The target is a DUF551 domain-containing protein from Faecalibacterium prausnitzii: MADYIERGPLLEAFKAKCCEDCPGGYDRAKCKSWCNAADEIALVEDAPAVVPDVQRWRKTAEEPPTEADANEDGCVLSINMNLGDMNTTNWPWNMVAAFPDNLPVWMPLPKKPDLENLEGAQNE

The starting design is an 82-residue minibinder: SKKAQIEKWIKVFKKMYYNQAKNDPELEKIVRPLMNEMVDLAYAVLDDKSSGLSEAEKQKKALRIMLDHALAMMKIIQLFNQ

In silico complex, binder last:
Amino acid sequence: MADYIERGPLLEAFKAKCCEDCPGGYDRAKCKSWCNAADEIALVEDAPAVVPDVQRWRKTAEEPPTEADANEDGCVLSINMNLGDMNTTNWPWNMVAAFPDNLPVWMPLPKKPDLENLEGAQNE
Amino acid sequence: SKKAQIEKWIKVFKKMYYNQAKNDPELEKIVRPLMNEMVDLAYAVLDDKSSGLSEAEKQKKALRIMLDHALAMMKIIQLFNQ
Repeated sequence: MADYIERGPLLEAFKAKCCEDCPGGYDRAKCKSWCNAADEIALVEDAPAVVPDVQRWRKTAEEPPTEADANEDGCVLSINMNLGDMNTTNWPWNMVAAFPDNLPVWMPLPKKPDLENLEGAQNE
Repeated sequence: SKKAQIEKWIKVFKKMYYNQAKNDPELEKIVRPLMNEMVDLAYAVLDDKSSGLSEAEKQKKALRIMLDHALAMMKIIQLFNQ
């Protein structure tokens, strides 16, 4: 299981620690030529971002769901717009794909948790 | 099969909407006829050998019937919960 860290707060912590006595503060172009910490700060700045496939709403008319987007029950998450409020519920993926006017946005459901693993480790 | 997919979703819809109505006799009295109509109309489409429709066209019509009935039942349940 991967751990994630936020780049921005990490960079601020590095700069706060490493640049606290520098009158000009951190400037990548200036500091690279003489500062011992600049290469390490640049490594963090240049690290490739990992953008989790986090829940983003997709427009059904532009990106209809497929069976591969559905969970174990064949469902995606969608919002019904016909009642004047937002009823976010599970819908069959092919129903969402077929009726973008009624189900105009969707996203994949998260995988169901394995409740035994969340409560404790198993060594089997 | 496309018919089997619809049959799966009918079972899911029955479970979902009857569970919401099971403890409210007035709500159940309205939801049950809507559910029965949904099932009857969906099977009428799926089993119509005279229509000339493909299996995909039949599935889409059945899905429309199910969507329309689900939206009606959701609206009724919302009104009962006011």

The site centers on the target's hydrophobic Trp91, Pro92, Met95 and Phe99, bordered by asparagines and an acidic loop containing Glu72 and Asp73. The binder meets it with helices 1 and 3. All structures and outcomes here are computed predictions, and no binding has been measured. Each mutant is compared with the parent sequence, meaning the best design so far.

The first mutant changes binder Leu63 to Gln, Leu67 to Ile and Leu71 to Glu. On helix 3, Leu63 and Leu67 share target Met95 and Phe99, while Leu71 meets target Asn80 and Asn82. Introduced together, these mutations severely compromise predicted affinity. No reliable binding pose emerges, possibly because two hydrophobic contacts turn polar.

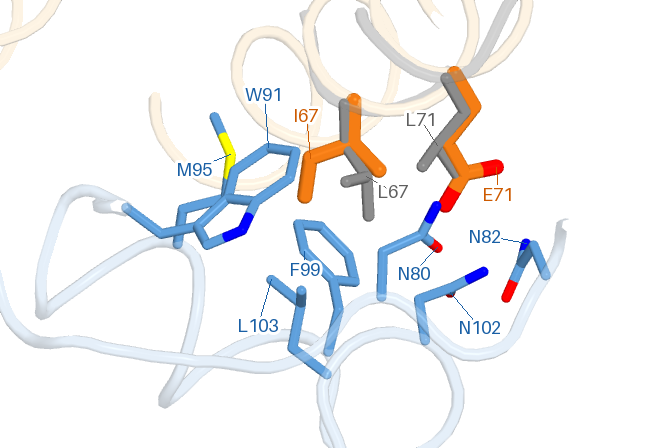
Leu67 to Ile and Leu71 to Glu are overlaid on the parent pose near target Asn80, Trp91 and Met95, with old side chains gray, new ones orange and target residues blue. These views use one predicted model apiece and draw its polar contacts as dashes; some don't hold up in repeat predictions, and the text doesn't count them.

Next come Arg64 to Leu, Lys75 to Tyr and Gln78 to Arg. The original residues respectively hydrogen-bond to target Asn102, touch Leu83 and hydrogen-bond to Asp85. Once these are replaced, the binder is expected to hold far more loosely. Its placement is uncertain, so contacts cannot explain why.

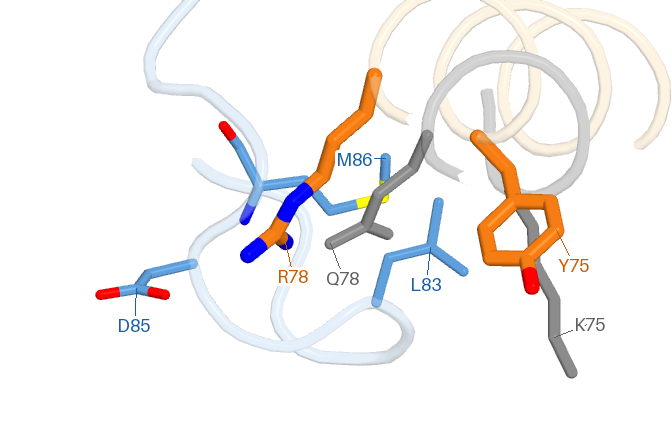
Gln78 to Arg and Lys75 to Tyr appear beside target Leu83, Asp85 and Met86.

Another mutant combines Arg64 to Ser, Leu67 to Phe and Ala70 to Thr, in a stretch covering target Phe99 and Trp91. Computed binding is much weaker. The complex is poorly defined, and the bulkier residues at 67 and 70 may crowd target Trp91.

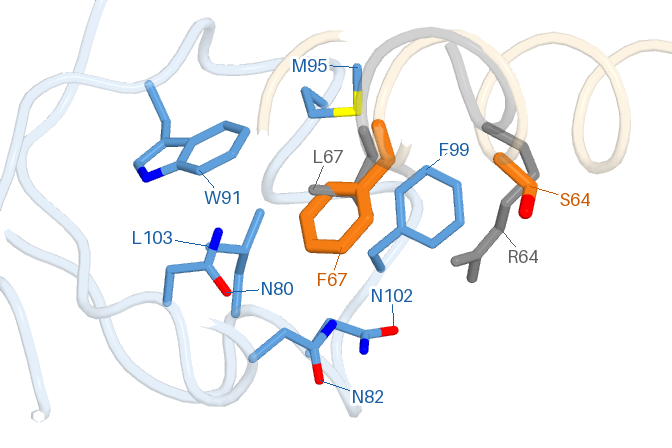
Leu67 to Phe and Arg64 to Ser appear with target Trp91, Met95, Phe99 and Asn102.

On helix 1, Trp9 to Tyr replaces a ring lying against target Gly74, Cys75 and Pro92. With this mutation included, the binder is predicted to far outbind the parent sequence. Tyr9 keeps the Pro92 contact and adds packing and a hydrogen bond with target Asn94. Binder Lys8, Val12 and Leu71 also gain contacts with target Glu72, Asp73 and Trp91, respectively. The smaller, hydroxyl-bearing ring may let both helices settle better. This mutant becomes the parent sequence.

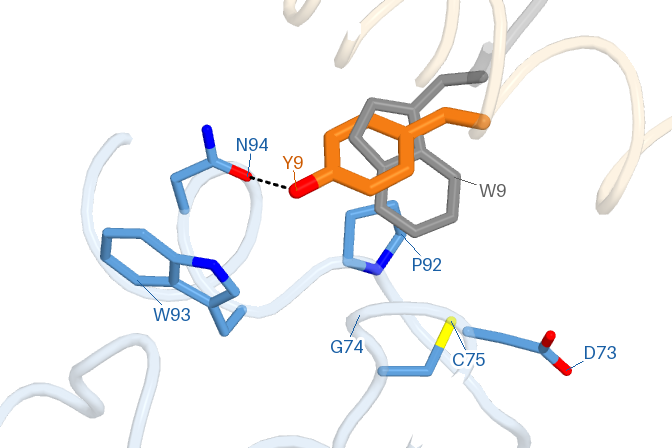
Trp9 to Tyr is shown with target Gly74, Pro92 and Asn94.

Gln5 to Ile, Leu71 to Met and Gln78 to Tyr follow. Gln5 hydrogen-bonds to target Asn94, Leu71 now reaches target Trp91, and Gln78 grazes target Leu83. Introducing the three greatly reduces modelled affinity. Tyr78 engages target Asp85 and Met86, but the Gln5 bond and that Trp91 contact disappear, perhaps outweighing the gain.

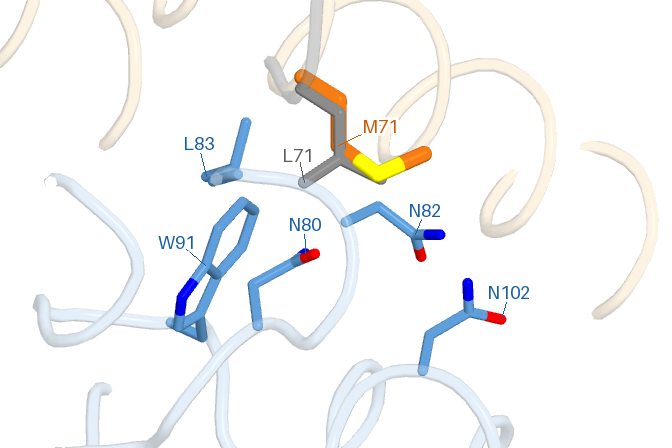
Leu71 to Met appears among target Asn80, Asn82, Leu83 and Trp91.

Lys8 to Glu alters a residue that touches target Asp73 and hydrogen-bonds to the backbone of Glu72. Once it is adopted, predicted binding is far looser. Glu8 makes no lasting contact, probably because the acidic loop repels its negative charge.

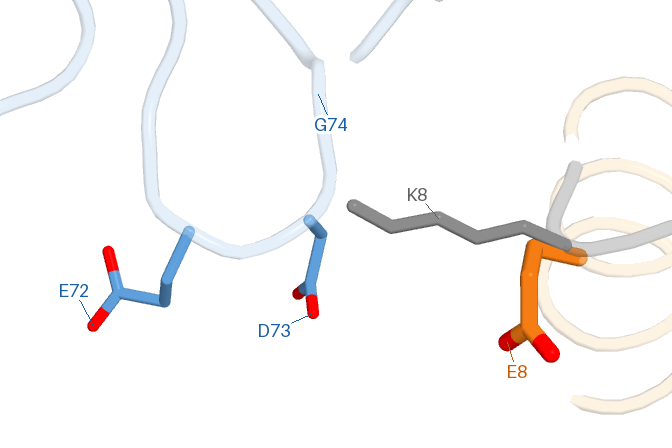
Lys8 to Glu is shown beside target Glu72, Asp73 and Gly74.

Phe13 to His, Gln59 to Glu and Leu63 to Ala involve both helices. Phe13 and Leu63 rest on the hydrophobic center, while Gln59 skims target Asn94. The computed result is much weaker binding. No dependable pose remains, plausibly because histidine and alanine offer target Met95 too little nonpolar surface.

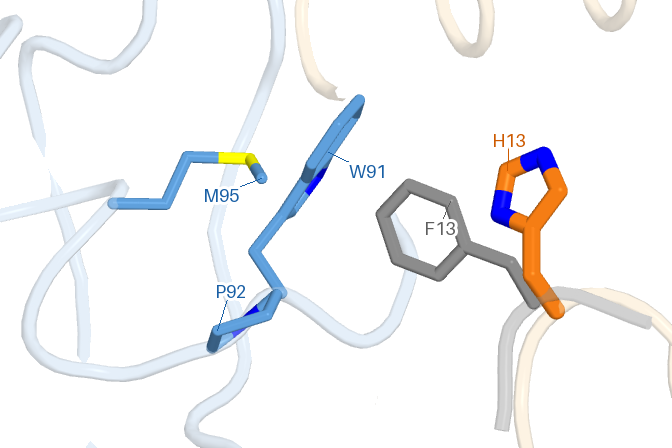
Phe13 to His is overlaid on the parent pose near target Trp91, Pro92 and Met95.

Ala72 to Lys changes a helix 3 residue with no stable target contact. Carrying it, the binder is expected to track the parent sequence closely. Lysine finds no partner either, which likely explains the tolerance, and it is not kept.

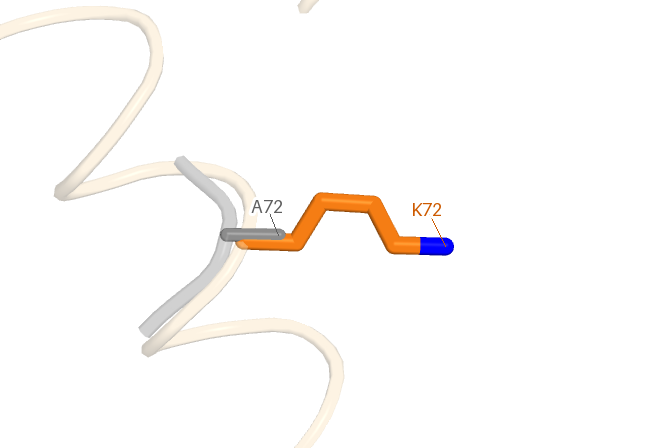
Ala72 to Lys has no target residue close enough to draw.

Met16 to Asn shortens a helix 1 side chain that brushes target Thr89 and Asn90. Introduced alone, it conserves predicted affinity. Asn16 only grazes Asn90, suggesting that neither side chain contributes much, and Met16 stays.

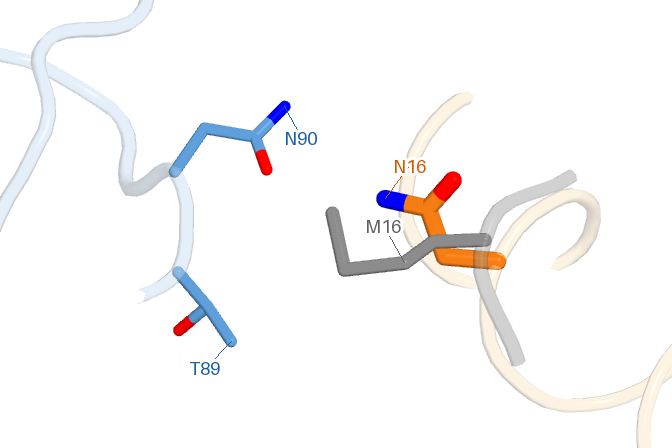
Met16 to Asn appears near target Thr89 and Asn90.

Leu79 to Glu adds charge late in helix 3, where leucine has no regular partner on the target. With it in place, the binder is predicted to bind as before. Glu79 also appears to lie outside the interface, and the parent sequence stands.

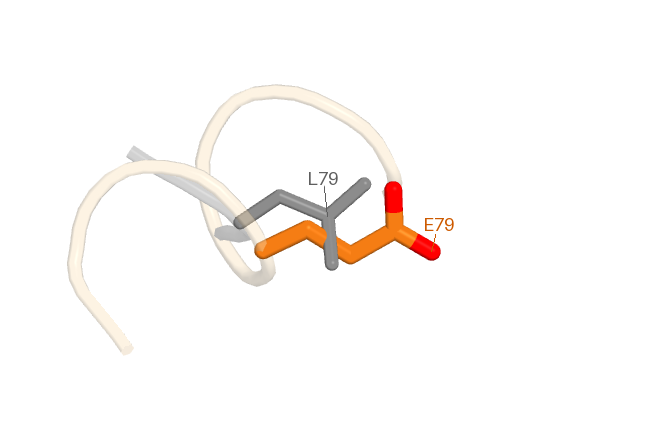
Leu79 to Glu is shown with no target residue in range.

Leu67 to Asp changes a residue nestled among target Trp91, Met95, Phe99 and Asn102. Computed binding falls sharply. No convincing pose is found, probably because burying a carboxylate among nonpolar groups strips away its water with little compensation.

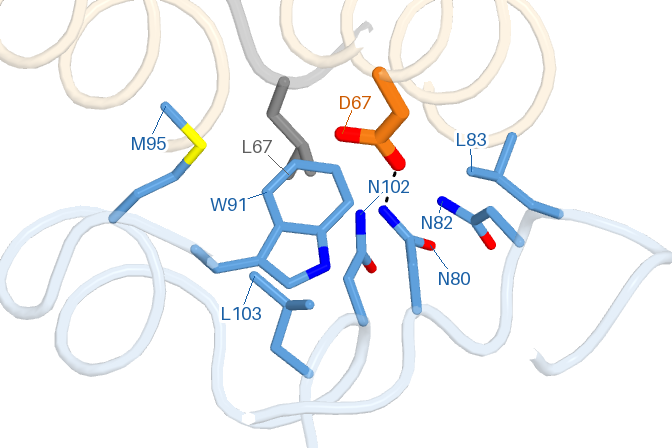
Leu67 to Asp appears with target Trp91, Met95, Asn102 and Leu103.

Val12 to Ile, Gln59 to Met and Leu71 to Met alter residues that respectively touch target Asp73, skim Asn94 and reach Trp91. With all three included, the binder is expected to underperform the parent sequence. The first two contacts persist, but Met71 again misses Trp91, one possible cause.

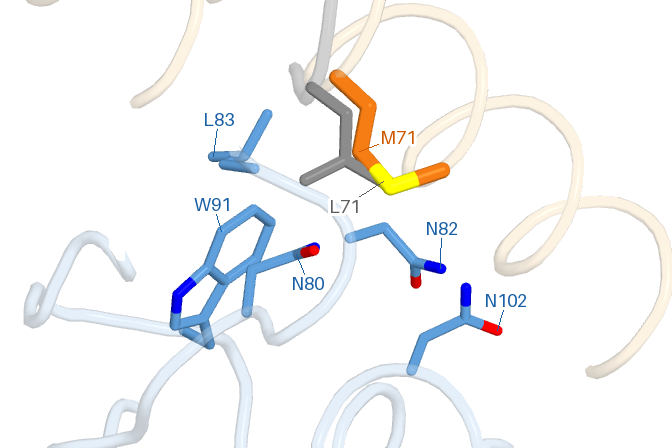
Leu71 to Met is shown with target Asn80, Asn82 and Trp91.

Phe13 to Tyr adds a hydroxyl to a ring seated against target Trp91, Pro92 and Met95. Its introduction compromises predicted affinity. All three contacts become marginal, and binder Val12 leaves target Asp73. This nonpolar spot seems to accommodate a polar group poorly.

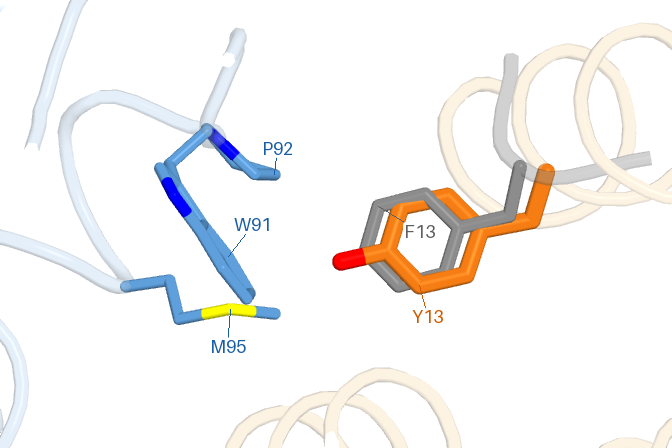
Phe13 to Tyr appears beside target Trp91, Pro92 and Met95.

Arg64 to Leu, now alone, replaces a residue that leans on target Phe99 and hydrogen-bonds to Asn102. Once it is made, modelled binding is about the same. Leu64 retains Phe99 but loses the bond, which therefore looks dispensable. This hints that the mutations at 75 or 78 mattered more in the earlier triple mutant, although the parent sequence differed. Arg64 stays.

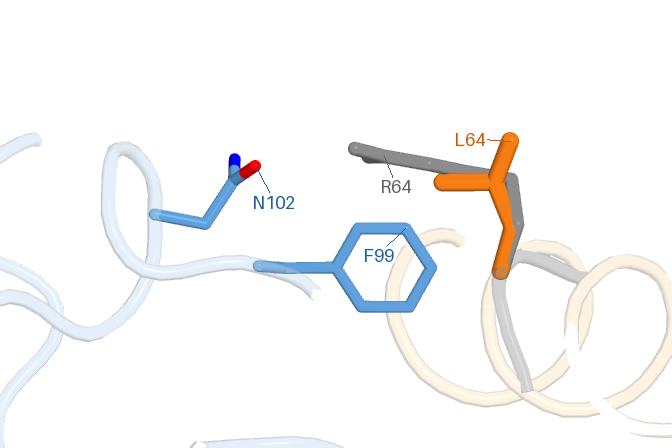
Arg64 to Leu is shown with target Phe99 and Asn102.

Phe13 to Trp, Met66 to Arg and Leu67 to Val all lie near target Met95, which Phe13 and Leu67 contact and Met66 only brushes. Computation gives much weaker binding, with no well-defined pose. Mismatched sizes or the new charge could each disturb the hydrophobic center.

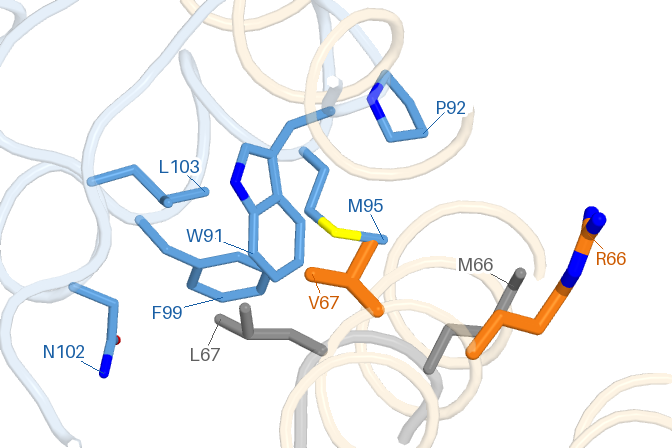
Leu67 to Val and Met66 to Arg are overlaid on the parent pose near target Trp91, Met95 and Phe99.

Met16 to Arg, Leu71 to Asn and Met74 to Gln come next. Met16 grazes target Asn90, Leu71 meets target Asn80, Asn82 and Trp91, and Met74 covers target Leu83, Asn87 and Trp91. With these mutations, the binder is predicted to outbind the parent sequence. Arg16 hydrogen-bonds to both the backbone and side chain of Asn90, Asn71 bonds to Asn80 and Asn82, and Gln74 keeps Leu83. Polar partners plausibly suit this asparagine-rich rim, though no single mutation can be credited. All three enter the parent sequence.

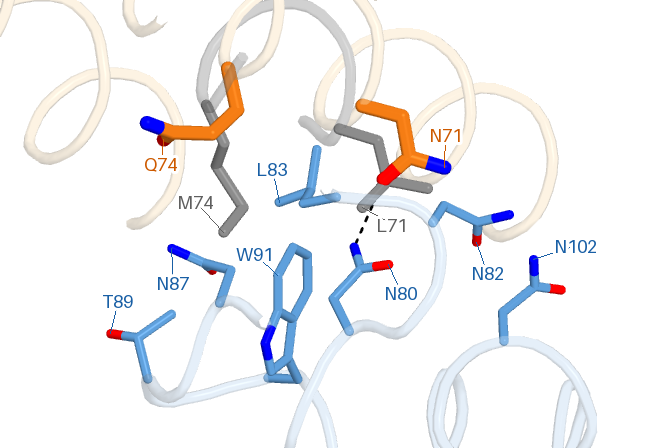
Leu71 to Asn and Met74 to Gln appear with target Asn80, Asn82, Leu83 and Trp91.

Lys8 to Trp, Gln59 to Glu and Arg64 to Tyr alter residues now contacting target Asp73, Asn94, and Phe99 with Asn102, respectively. Introduced together, they greatly lower predicted affinity. Trp8 bonds to the Asp73 backbone and Glu59 still bonds to Asn94, but Tyr64 loses Asn102. Since that bond seemed dispensable earlier, a likelier cause is removing two positive charges and adding a negative one against an acidic target.

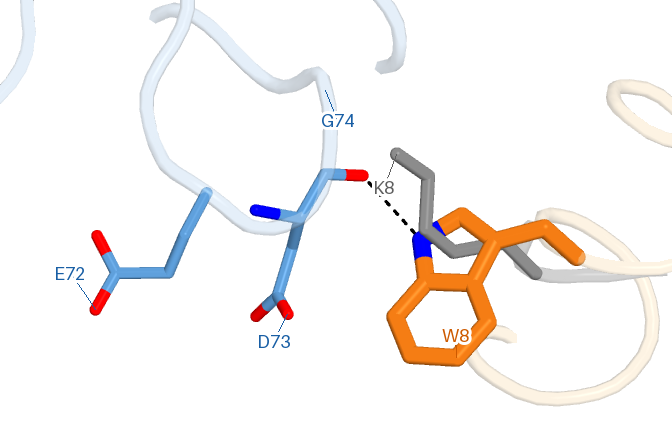
Lys8 to Trp is shown beside target Glu72, Asp73 and Gly74.

The best design carries Trp9 to Tyr, Met16 to Arg, Leu71 to Asn and Met74 to Gln, and is predicted to bind far better than the start: SKKAQIEKYIKVFKKRYYNQAKNDPELEKIVRPLMNEMVDLAYAVLDDKSSGLSEAEKQKKALRIMLDHANAMQKIIQLFNQ

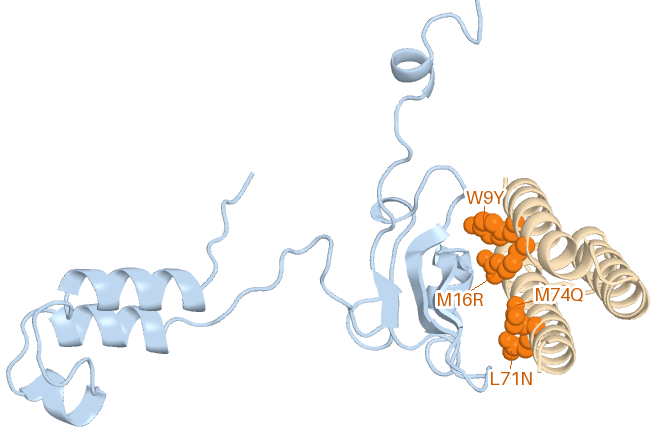
The final complex shows the target in pale blue, the binder in pale orange and the mutated side chains as orange spheres.

The predictions favor a closely fitted hydrophobic center, with binder Phe13, Leu63 and Leu67 covering target Trp91, Pro92, Met95 and Phe99. Around it, they favor tyrosine at binder position 9 to bond with target Asn94, and lysine at 8 facing the acidic loop. Binder Arg16, Asn71 and Gln74 are favored as a set along the polar rim. Position 64 tolerates leucine, while 72 and 79 accept the charges tried without benefit. The clearest things to avoid are negative charge at binder positions 8 or 67 and a hydroxyl on the ring at 13.